# Side-chain replacements in a nanobody against a Fido domain-containing protein

The target was a Fido domain-containing protein from unclassified Candidatus Naiadarchaeales.

Target sequence: MKFGLKKGDVLEINRALGGNLRSESSLDFAFTAAAEKSDRRKLALLWRAILIDHPFDDANKRTVAAITRLYAQAKGLKIEPNRLAKEILNVSKNNIHDLKTVERRIKYATTGN

Starting nanobody, numbered sequentially rather than by an antibody scheme: QVQLQESGGGLVQPGGSLRLSCAASGRTGDLIGMSWFRQAPGKEREFVAVALKLFEMTFYADSVQGRFTVSRDDAKNTVYLQMNSLKPEDTAVYYCAIRVRRGGSGYTTYWGQGTQVTVSS

Co-folded model of the target and the binder:
Amino acid sequence: MKFGLKKGDVLEINRALGGNLRSESSLDFAFTAAAEKSDRRKLALLWRAILIDHPFDDANKRTVAAITRLYAQAKGLKIEPNRLAKEILNVSKNNIHDLKTVERRIKYATTGN
Amino acid sequence: QVQLQESGGGLVQPGGSLRLSCAASGRTGDLIGMSWFRQAPGKEREFVAVALKLFEMTFYADSVQGRFTVSRDDAKNTVYLQMNSLKPEDTAVYYCAIRVRRGGSGYTTYWGQGTQVTVSS
């Protein structure tokens, strides 16, 4: 199944989690860069845009958790909750910009069937 | 236009349970999710729980995880919050919110008037 998340969906998921948008620029770049990429690369771009650049004033980590669960459900994968929480913190805390590394951490947190 | 009616609040002892309901009337349109927020005296309104339309996912604030359960009845346009193992720090006015997409690129949030939950010995 294809992961078809739009920017507007990310914004409104964050608002539903209690956050508000501060700046659109990192999300705009991420959705532009995600064009024609694999679903895992698209998600990695969103992880980086949200966890590092903090487009929202609140709930950045919870927003990433929500969209990662959407990704896993669309791909028939399972979430390992402790791994997901740890990898979200690791990417955020260590400013991990390398997309291959972010993809590997996503794969580790979404080990599958 | 959407109108929200919360109900089910009240006074309860610590360890007790309450079930809040929020019925939406009017056209909801392209639903994003139905949420619960709360505001304690002297504090800012804070997120409690959300039931998203997308994949029917739910999320909770850390402070209520494992004790509260949010659910939706789409036929009745109603969201519920089952609150178990209530603590004095859960005392607040609880607000229902619904988020919808509008035509074009617009989004709208509708808020209920709130229902008081008091947890006290």

All structures and binding outcomes here were computational predictions, with no experimental measurements behind them.

## 1. L54V/Y107I

In the starting binder, the first lead, Leu54 of CDR2 touched target Leu70, and Tyr107 of CDR3 lay against target Gly8 and Glu12. Predicted binding by the L54V/Y107I mutant trailed that of the current lead. The mutant could not be placed reliably on the target. Both new side chains were smaller and branched near the backbone, so they may have lacked reach.

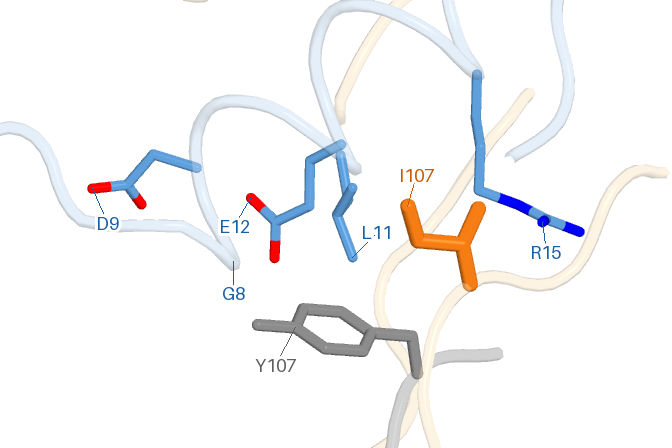
Y107I is shown with target Gly8, Asp9, Glu12 and Arg15, with the old side chain gray, the new one orange and target residues blue. The close-ups each come from a single predicted structure, whose polar contacts are dashed; some don't hold up in repeat predictions, and the text doesn't count them.

## 2. R101G/Y107H

Binder Arg101, in CDR3, formed a salt bridge with target Asp9, while Tyr107 covered target Gly8 and Glu12. The computed binding call for R101G/Y107H was a loss. No dependable complex emerged. Glycine could not pair with Asp9 and histidine offered a smaller ring, so either replacement could have been responsible.

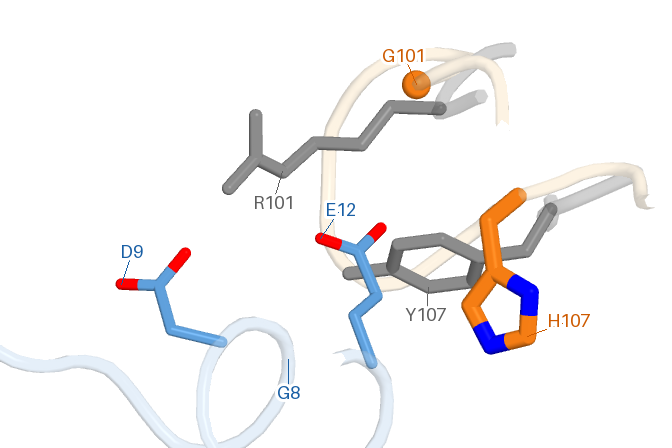
R101G and Y107H are shown near target Gly8, Asp9 and Glu12.

## 3. T58W/R101Y/Y107W

Binder Thr58, in CDR2, only grazed target Arg69; Arg101 still paired with target Asp9, and Tyr107 met Gly8 and Glu12. With T58W/R101Y/Y107W, engagement with the target was predicted to be impaired. The binding geometry was uncertain, but added aromatic bulk may have been a poor exchange for a positive charge beside acidic residues.

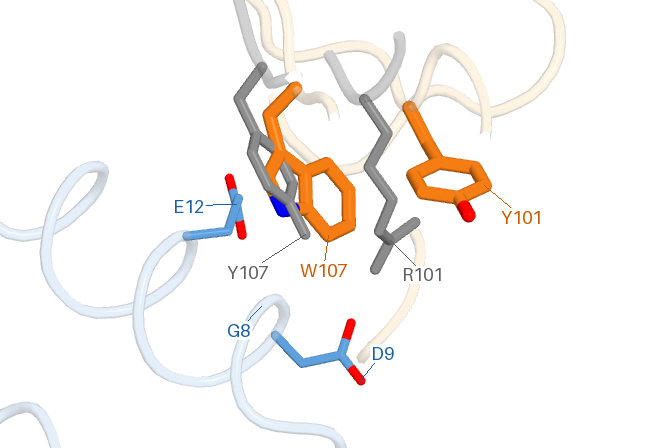
R101Y and Y107W appear with target Gly8, Asp9 and Glu12.

## 4. M57F/R99Q

Binder Met57, in CDR2, rested against target Arg69 and Leu70. Arg99, in CDR3, formed a salt bridge with target Glu12 and touched Ala16 and the like-charged Arg15. Given M57F/R99Q, the mutant was expected to far surpass the current lead in binding, and it became the new lead.

Phe57 additionally reached target Ala66, while Gln99 kept the Arg15 and Ala16 contacts without the salt bridge. Nearby, binder Arg101 switched from Asp9 to Glu12, Leu54 moved from Leu70 to Ile13, Phe37 gained Leu17, and Phe55 stopped packing against Gln73. Better filling of a nonpolar patch and relief of charge repulsion were both plausible causes.

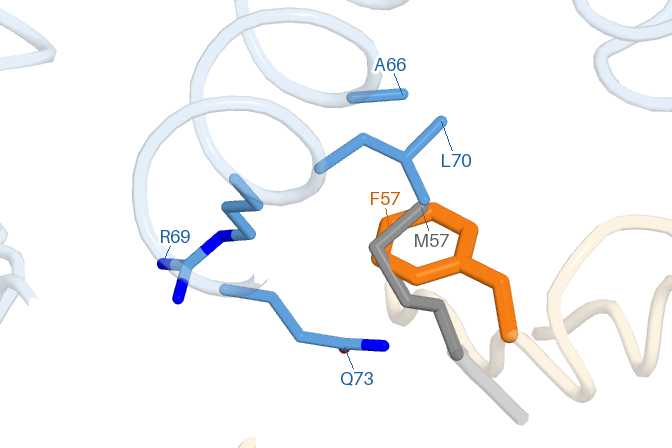
M57F is shown among target Ala66, Arg69, Leu70 and Gln73.

## 5. G33W/Q99R

Binder Gly33, in CDR1, had no stable contact, and Gln99 touched target Arg15 and Ala16. Modelled binding by the G33W/Q99R mutant surpassed that of the current lead, and both replacements were carried forward.

Trp33 lay across target Arg15 and Ala16 and hydrogen-bonded to Glu12, including its backbone. Arg99 regained the Glu12 salt bridge, which Arg101 gave up, and again sat near Arg15. Binder Val50 gained Ala16, while Leu54 left Ile13. Tryptophan probably suited this helix by combining a broad face with a hydrogen-bond donor, though the restored arginine may also have contributed.

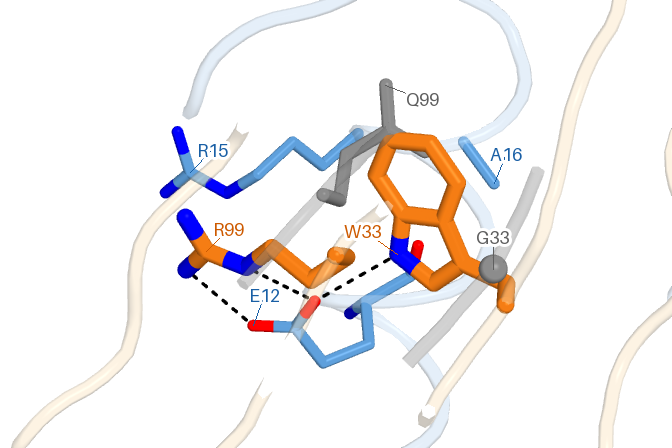
G33W and Q99R are shown against target Glu12, Arg15 and Ala16.

## 6. F55Y/F59L/R99S

In CDR2, binder Phe55 touched target Leu70 and hydrogen-bonded through its backbone to Gln73, while Phe59 spanned Leu17, Ala65, Ala66 and Arg69. Arg99 paired with target Glu12. The predicted binding call for F55Y/F59L/R99S was a large loss.

Tyr55 added contacts with target Met1, Ala74 and the Lys2 backbone. Leu59, however, kept only Leu17, and Ser99 reduced the salt bridge to a hydrogen bond. Gains at the edge apparently could not repay losses at the center.

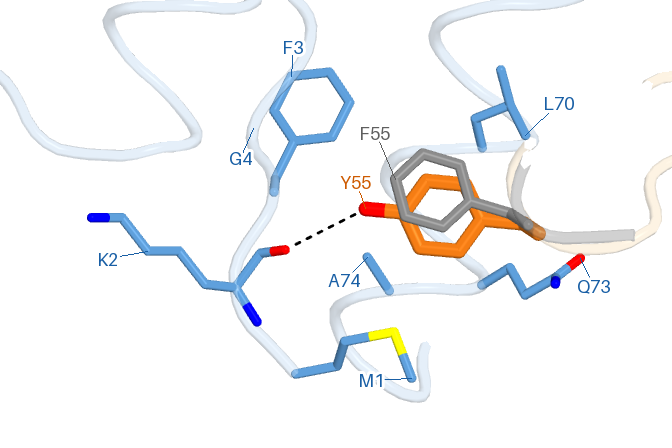
F55Y is shown with target Met1, Lys2, Leu70, Gln73 and Ala74.

## 7. V50Y/F55L

Binder Val50, in CDR2, touched target Ala16, and Phe55 met Leu70 and Gln73. With V50Y/F55L, engagement was predicted to be severely impaired. The model found no convincing arrangement of the two proteins. Tyrosine may have been too large for the space beside Ala16, although its effect was not separated from that of Leu55.

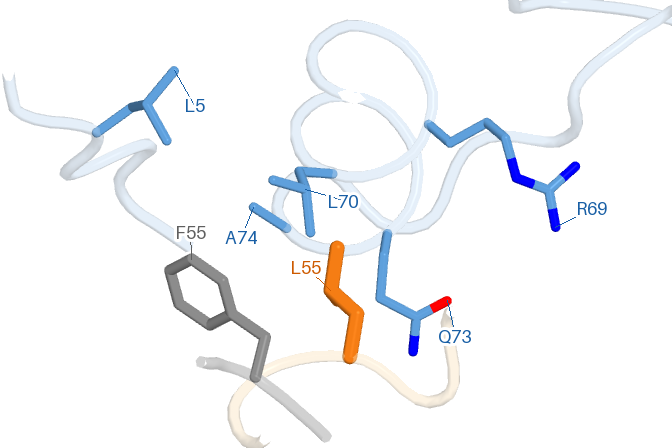
F55L appears near target Leu5, Arg69, Leu70 and Gln73.

## 8. F57W/F59Y/R99G

Binder Phe57 and Phe59 together covered target Leu17, Ala65, Ala66, Arg69 and Leu70, and Arg99 bridged to Glu12. Given F57W/F59Y/R99G, the mutant was expected to fall far short of the current lead in binding. Its position on the target was unresolved. A larger ring and an added hydroxyl may have fitted the nonpolar patch poorly, while glycine removed the charge pairing.

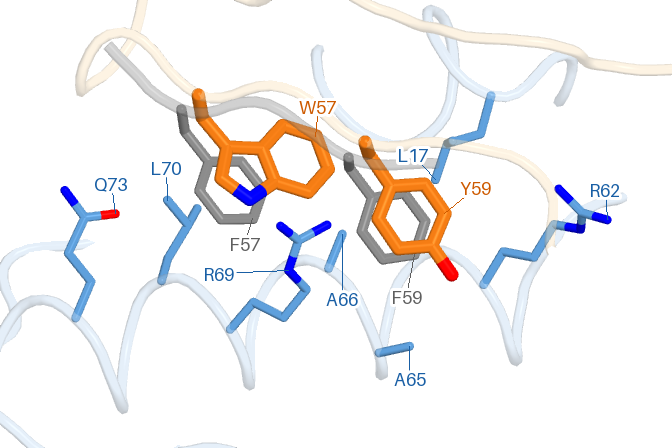
F57W and F59Y are shown with target Leu17, Ala65, Ala66, Arg69 and Leu70.

## 9. W33Y/F57Q

Binder Trp33 hydrogen-bonded to target Glu12 and covered Arg15 and Ala16, while Phe57 contacted Ala66, Arg69 and Leu70. Computed binding by the W33Y/F57Q mutant trailed far behind that of the current lead. No trustworthy complex was obtained. Tyrosine carried its donor in a different place from tryptophan, and glutamine was probably too polar for the patch around Leu70.

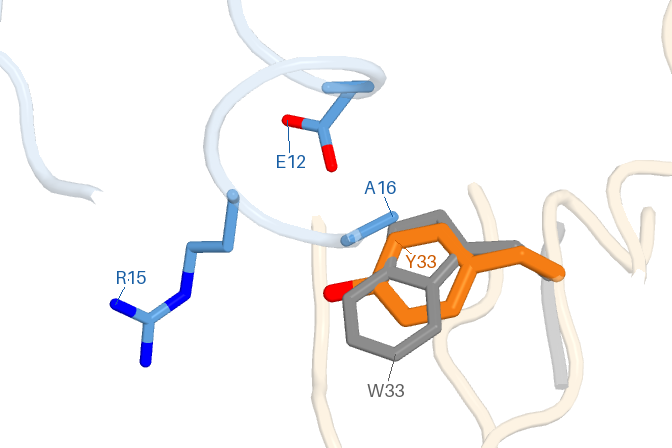
W33Y is shown beside target Glu12, Arg15 and Ala16.

## 10. L52V/F59V

Binder Leu52, in CDR2, touched target Ile13, and Phe59 stretched from target Leu17 to Arg69. The modelled binding call for L52V/F59V was a large loss. The mutant had no well-defined binding mode. Both positions stayed hydrophobic, which suggested that they also needed enough length to reach their partners.

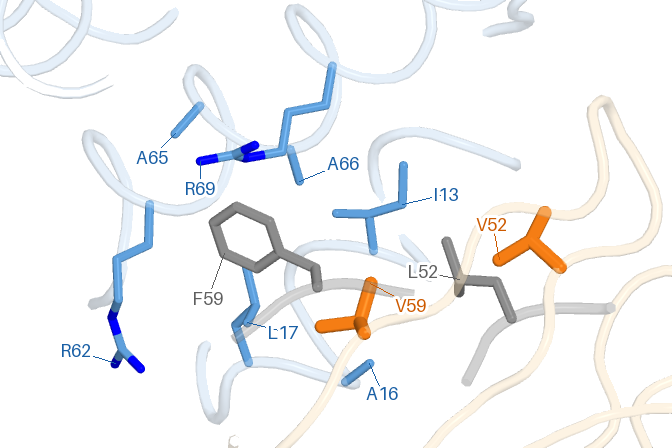
L52V and F59V appear with target Ile13, Leu17, Ala65, Ala66 and Arg69.

## 11. F55N/T108Y

Binder Phe55 touched target Leu70 and made a backbone hydrogen bond to Gln73; Thr108, in CDR3, had no lasting contact. With F55N/T108Y, engagement was predicted to be enhanced, and this mutant became the lead.

Asn55 kept Leu70 but lost the hydrogen bond, and Tyr108 made no stable contact either. The contacts did not explain the gain, although they suggested that position 55 did not need a ring.

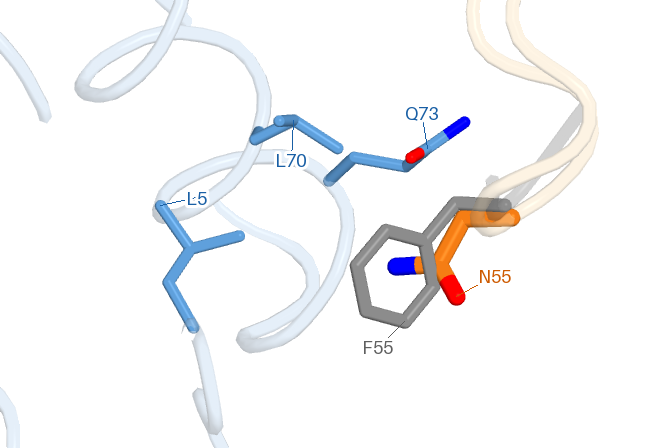
F55N is shown near target Leu5, Leu70 and Gln73.

## 12. L52E/R99H

Binder Leu52 met target Ile13, and Arg99 touched Arg15 and paired with Glu12. Given L52E/R99H, the mutant was expected to bind far more weakly than the current lead. It could not be positioned with confidence. Glutamate probably put an unwelcome charge against nonpolar Ile13, and the shorter, mostly neutral histidine was unlikely to sustain the salt bridge.

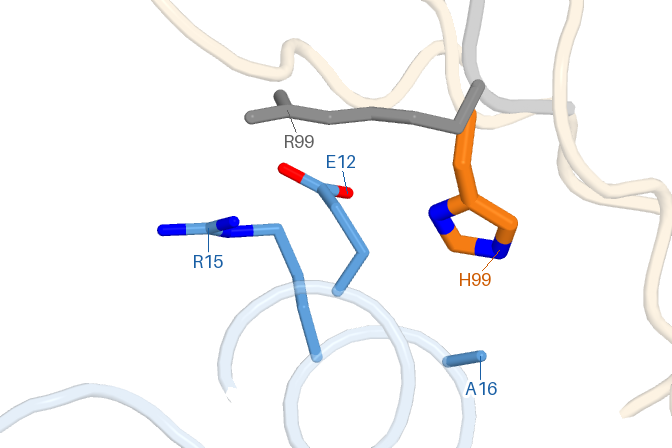
R99H, laid onto the earlier design's pose, is shown with target Glu12, Arg15 and Ala16.

## 13. V50F/F57L

Binder Val50 touched target Ala16, and Phe57 covered Ala66, Arg69 and Leu70. Predicted binding by the V50F/F57L mutant trailed that of the current lead by a wide margin.

Phe50 added target Leu17 and binder Ile32 picked up Glu12, but Leu57 retained only Leu70. Lost coverage of Ala66 and Arg69 was a likely cost, and crowding at position 50 was also possible.

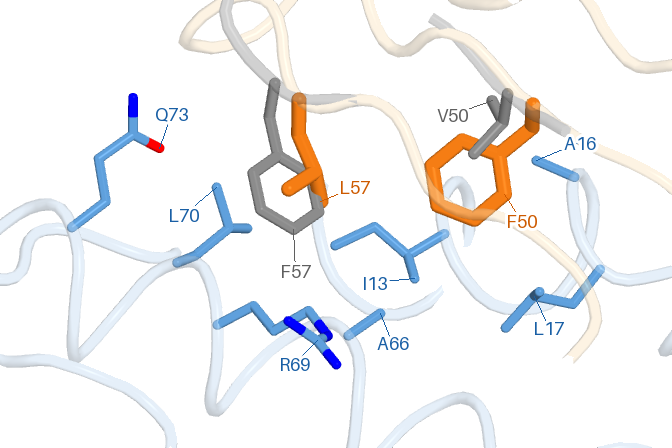
V50F and F57L are shown with target Ala16, Leu17, Ala66, Arg69 and Leu70.

## 14. W33F/N55Y

Binder Trp33 lay over target Glu12, Arg15 and Ala16 and hydrogen-bonded to Glu12, while Asn55 touched Leu70. The computed binding call for W33F/N55Y was a loss.

Phe33 kept Arg15 and Ala16 but, lacking a ring NH, lost its hold on Glu12. Tyr55 added target Met1 and hydrogen bonds with Gln73 and the Gly4 backbone, and binder Ile32 touched Glu12. The result suggested that tryptophan's hydrogen bonding mattered more than these additions.

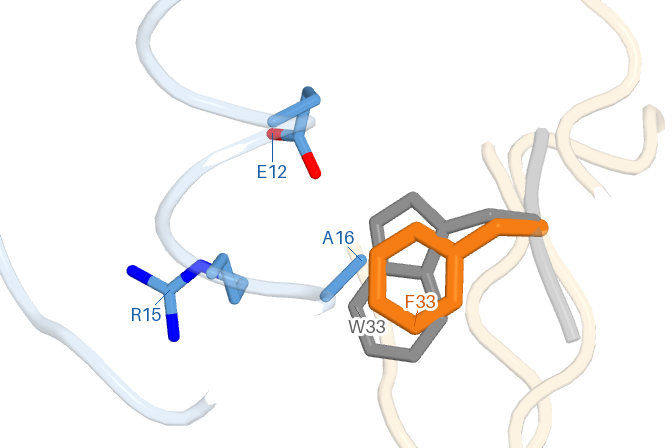
W33F appears against target Glu12, Arg15 and Ala16.

## 15. V50W/L52E

Binder Val50 and Leu52 contacted target Ala16 and Ile13, respectively. With V50W/L52E, engagement was predicted to be greatly impaired. No reliable structure of the complex resulted. Every aromatic tried at position 50 had now accompanied a large predicted loss, as had both uses of Glu52, consistent with a tight, nonpolar site.

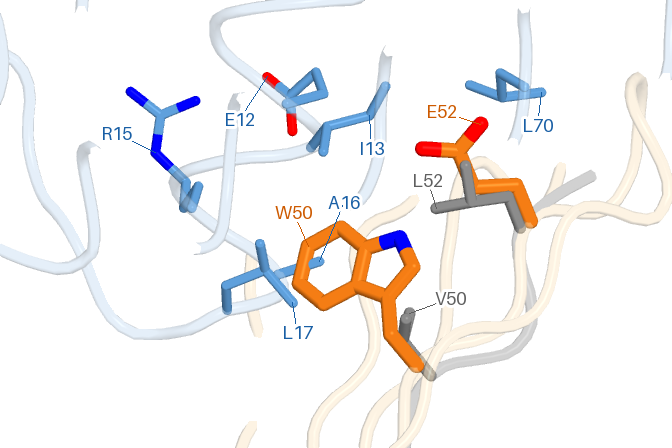
V50W and L52E, laid onto the earlier design's pose, are shown near target Ile13, Ala16 and Leu17.

## 16. N55L/F57A/F59A

Binder Asn55 touched target Leu70, Phe57 covered Ala66, Arg69 and Leu70, and Phe59 reached Leu17, Arg62, Ala65, Ala66 and Arg69. Given N55L/F57A/F59A, the mutant was expected to fall well below the current lead in binding.

Ala57 kept only Leu70, and Ala59 merely brushed Ala66. Leu55 recovered the backbone hydrogen bond to target Gln73, while binder Leu52 gained Leu70 and Ile32 gained Glu12. These gains apparently could not replace the broad surface of the phenyl rings.

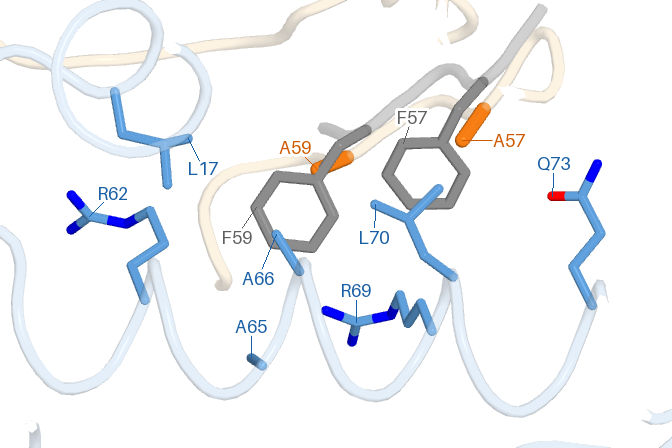
F57A and F59A are shown with target Leu17, Arg62, Ala65, Ala66, Arg69 and Leu70.

## 17. L52F/E56N/Y107K

Binder Leu52 touched target Ile13, Glu56 in CDR2 had no persistent contact, and Tyr107 leaned against target Glu12. Modelled binding by the L52F/E56N/Y107K mutant surpassed that of the current lead, so all three replacements were kept.

Phe52 covered both Ile13 and Ala16, Asn56 grazed Gln73, and Lys107 formed a salt bridge with Glu12. Binder Ile32 also met Glu12, and the Asn55 backbone hydrogen-bonded to Gln73. Fuller nonpolar packing and better charge pairing were both plausible contributors. Unlike the isoleucine, histidine and tryptophan tried at position 107, lysine offered the glutamate a full positive charge.

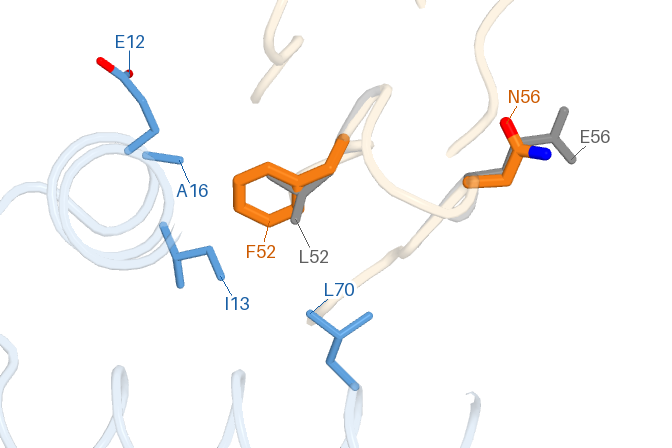
L52F and E56N appear with target Glu12, Ile13, Ala16 and Leu70.

## 18. F52G/R99Y

Binder Phe52 covered target Ile13 and Ala16, and Arg99 paired with Glu12 beside Arg15. The predicted binding call for F52G/R99Y was a large loss.

Gly52 made no stable contact. Tyr99 touched Arg15 and Ala16 and hydrogen-bonded to the Arg15 backbone, but the salt bridge was gone. Binder Trp33 gained Ile13 yet lost its hydrogen bonding to Glu12, and Ile32 left Glu12 too. Although binder Phe47 and Phe59 reached target Arg62, the weakened grip on Glu12 and the missing ring at position 52 probably dominated.

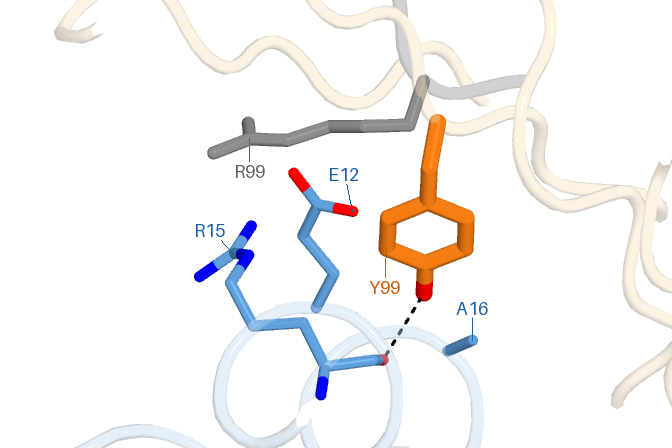
R99Y is shown with target Glu12, Arg15 and Ala16.

## The final design and what the target favored

The best design was mutant 17, which carried G33W/L52F/F55N/E56N/M57F/Y107K/T108Y relative to the start. It had a confidently modelled interface and was predicted to bind far better than the starting nanobody.

Final sequence: QVQLQESGGGLVQPGGSLRLSCAASGRTGDLIWMSWFRQAPGKEREFVAVAFKLNNFTFYADSVQGRFTVSRDDAKNTVYLQMNSLKPEDTAVYYCAIRVRRGGSGKYTYWGQGTQVTVSS

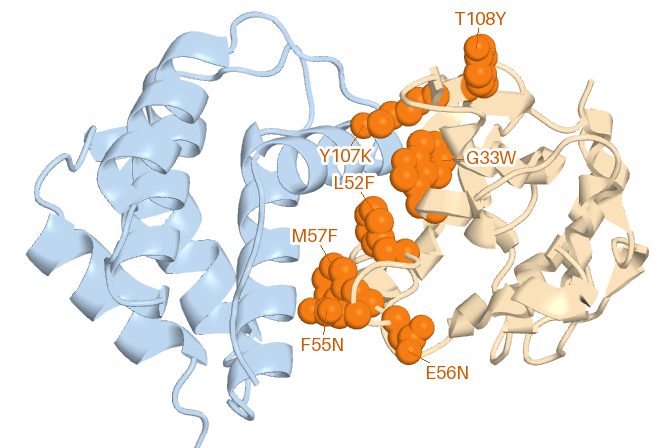
The whole final complex is shown with the target pale blue, the binder pale orange and the side chains that differ from the start as orange spheres.

Because replacements always came in groups, these preferences were inferences. The predictions favored phenylalanine at binder positions 57 and 59, covering the helical surface formed by target Leu17, Ala65, Ala66, Arg69 and Leu70. Alongside them, compact Val50 and aromatic Phe52 covered target Ala16 and Ile13, while framework Phe37 and Phe47 met Leu17.

Around target Glu12, the predictions favored donors and positive charge: tryptophan at binder position 33, arginine at 99 and lysine at 107. Glutamine at 99 also appeared in an improved mutant, so that salt bridge was not indispensable. At the edge, a small polar Asn55 sufficed.

The predictions argued against aromatics at position 50, short or acidic side chains at 52, smaller rings at 33, and any tested departure from phenylalanine at 57 or 59. Above all, they disfavored trading central packing or the hold on Glu12 for extra peripheral contacts.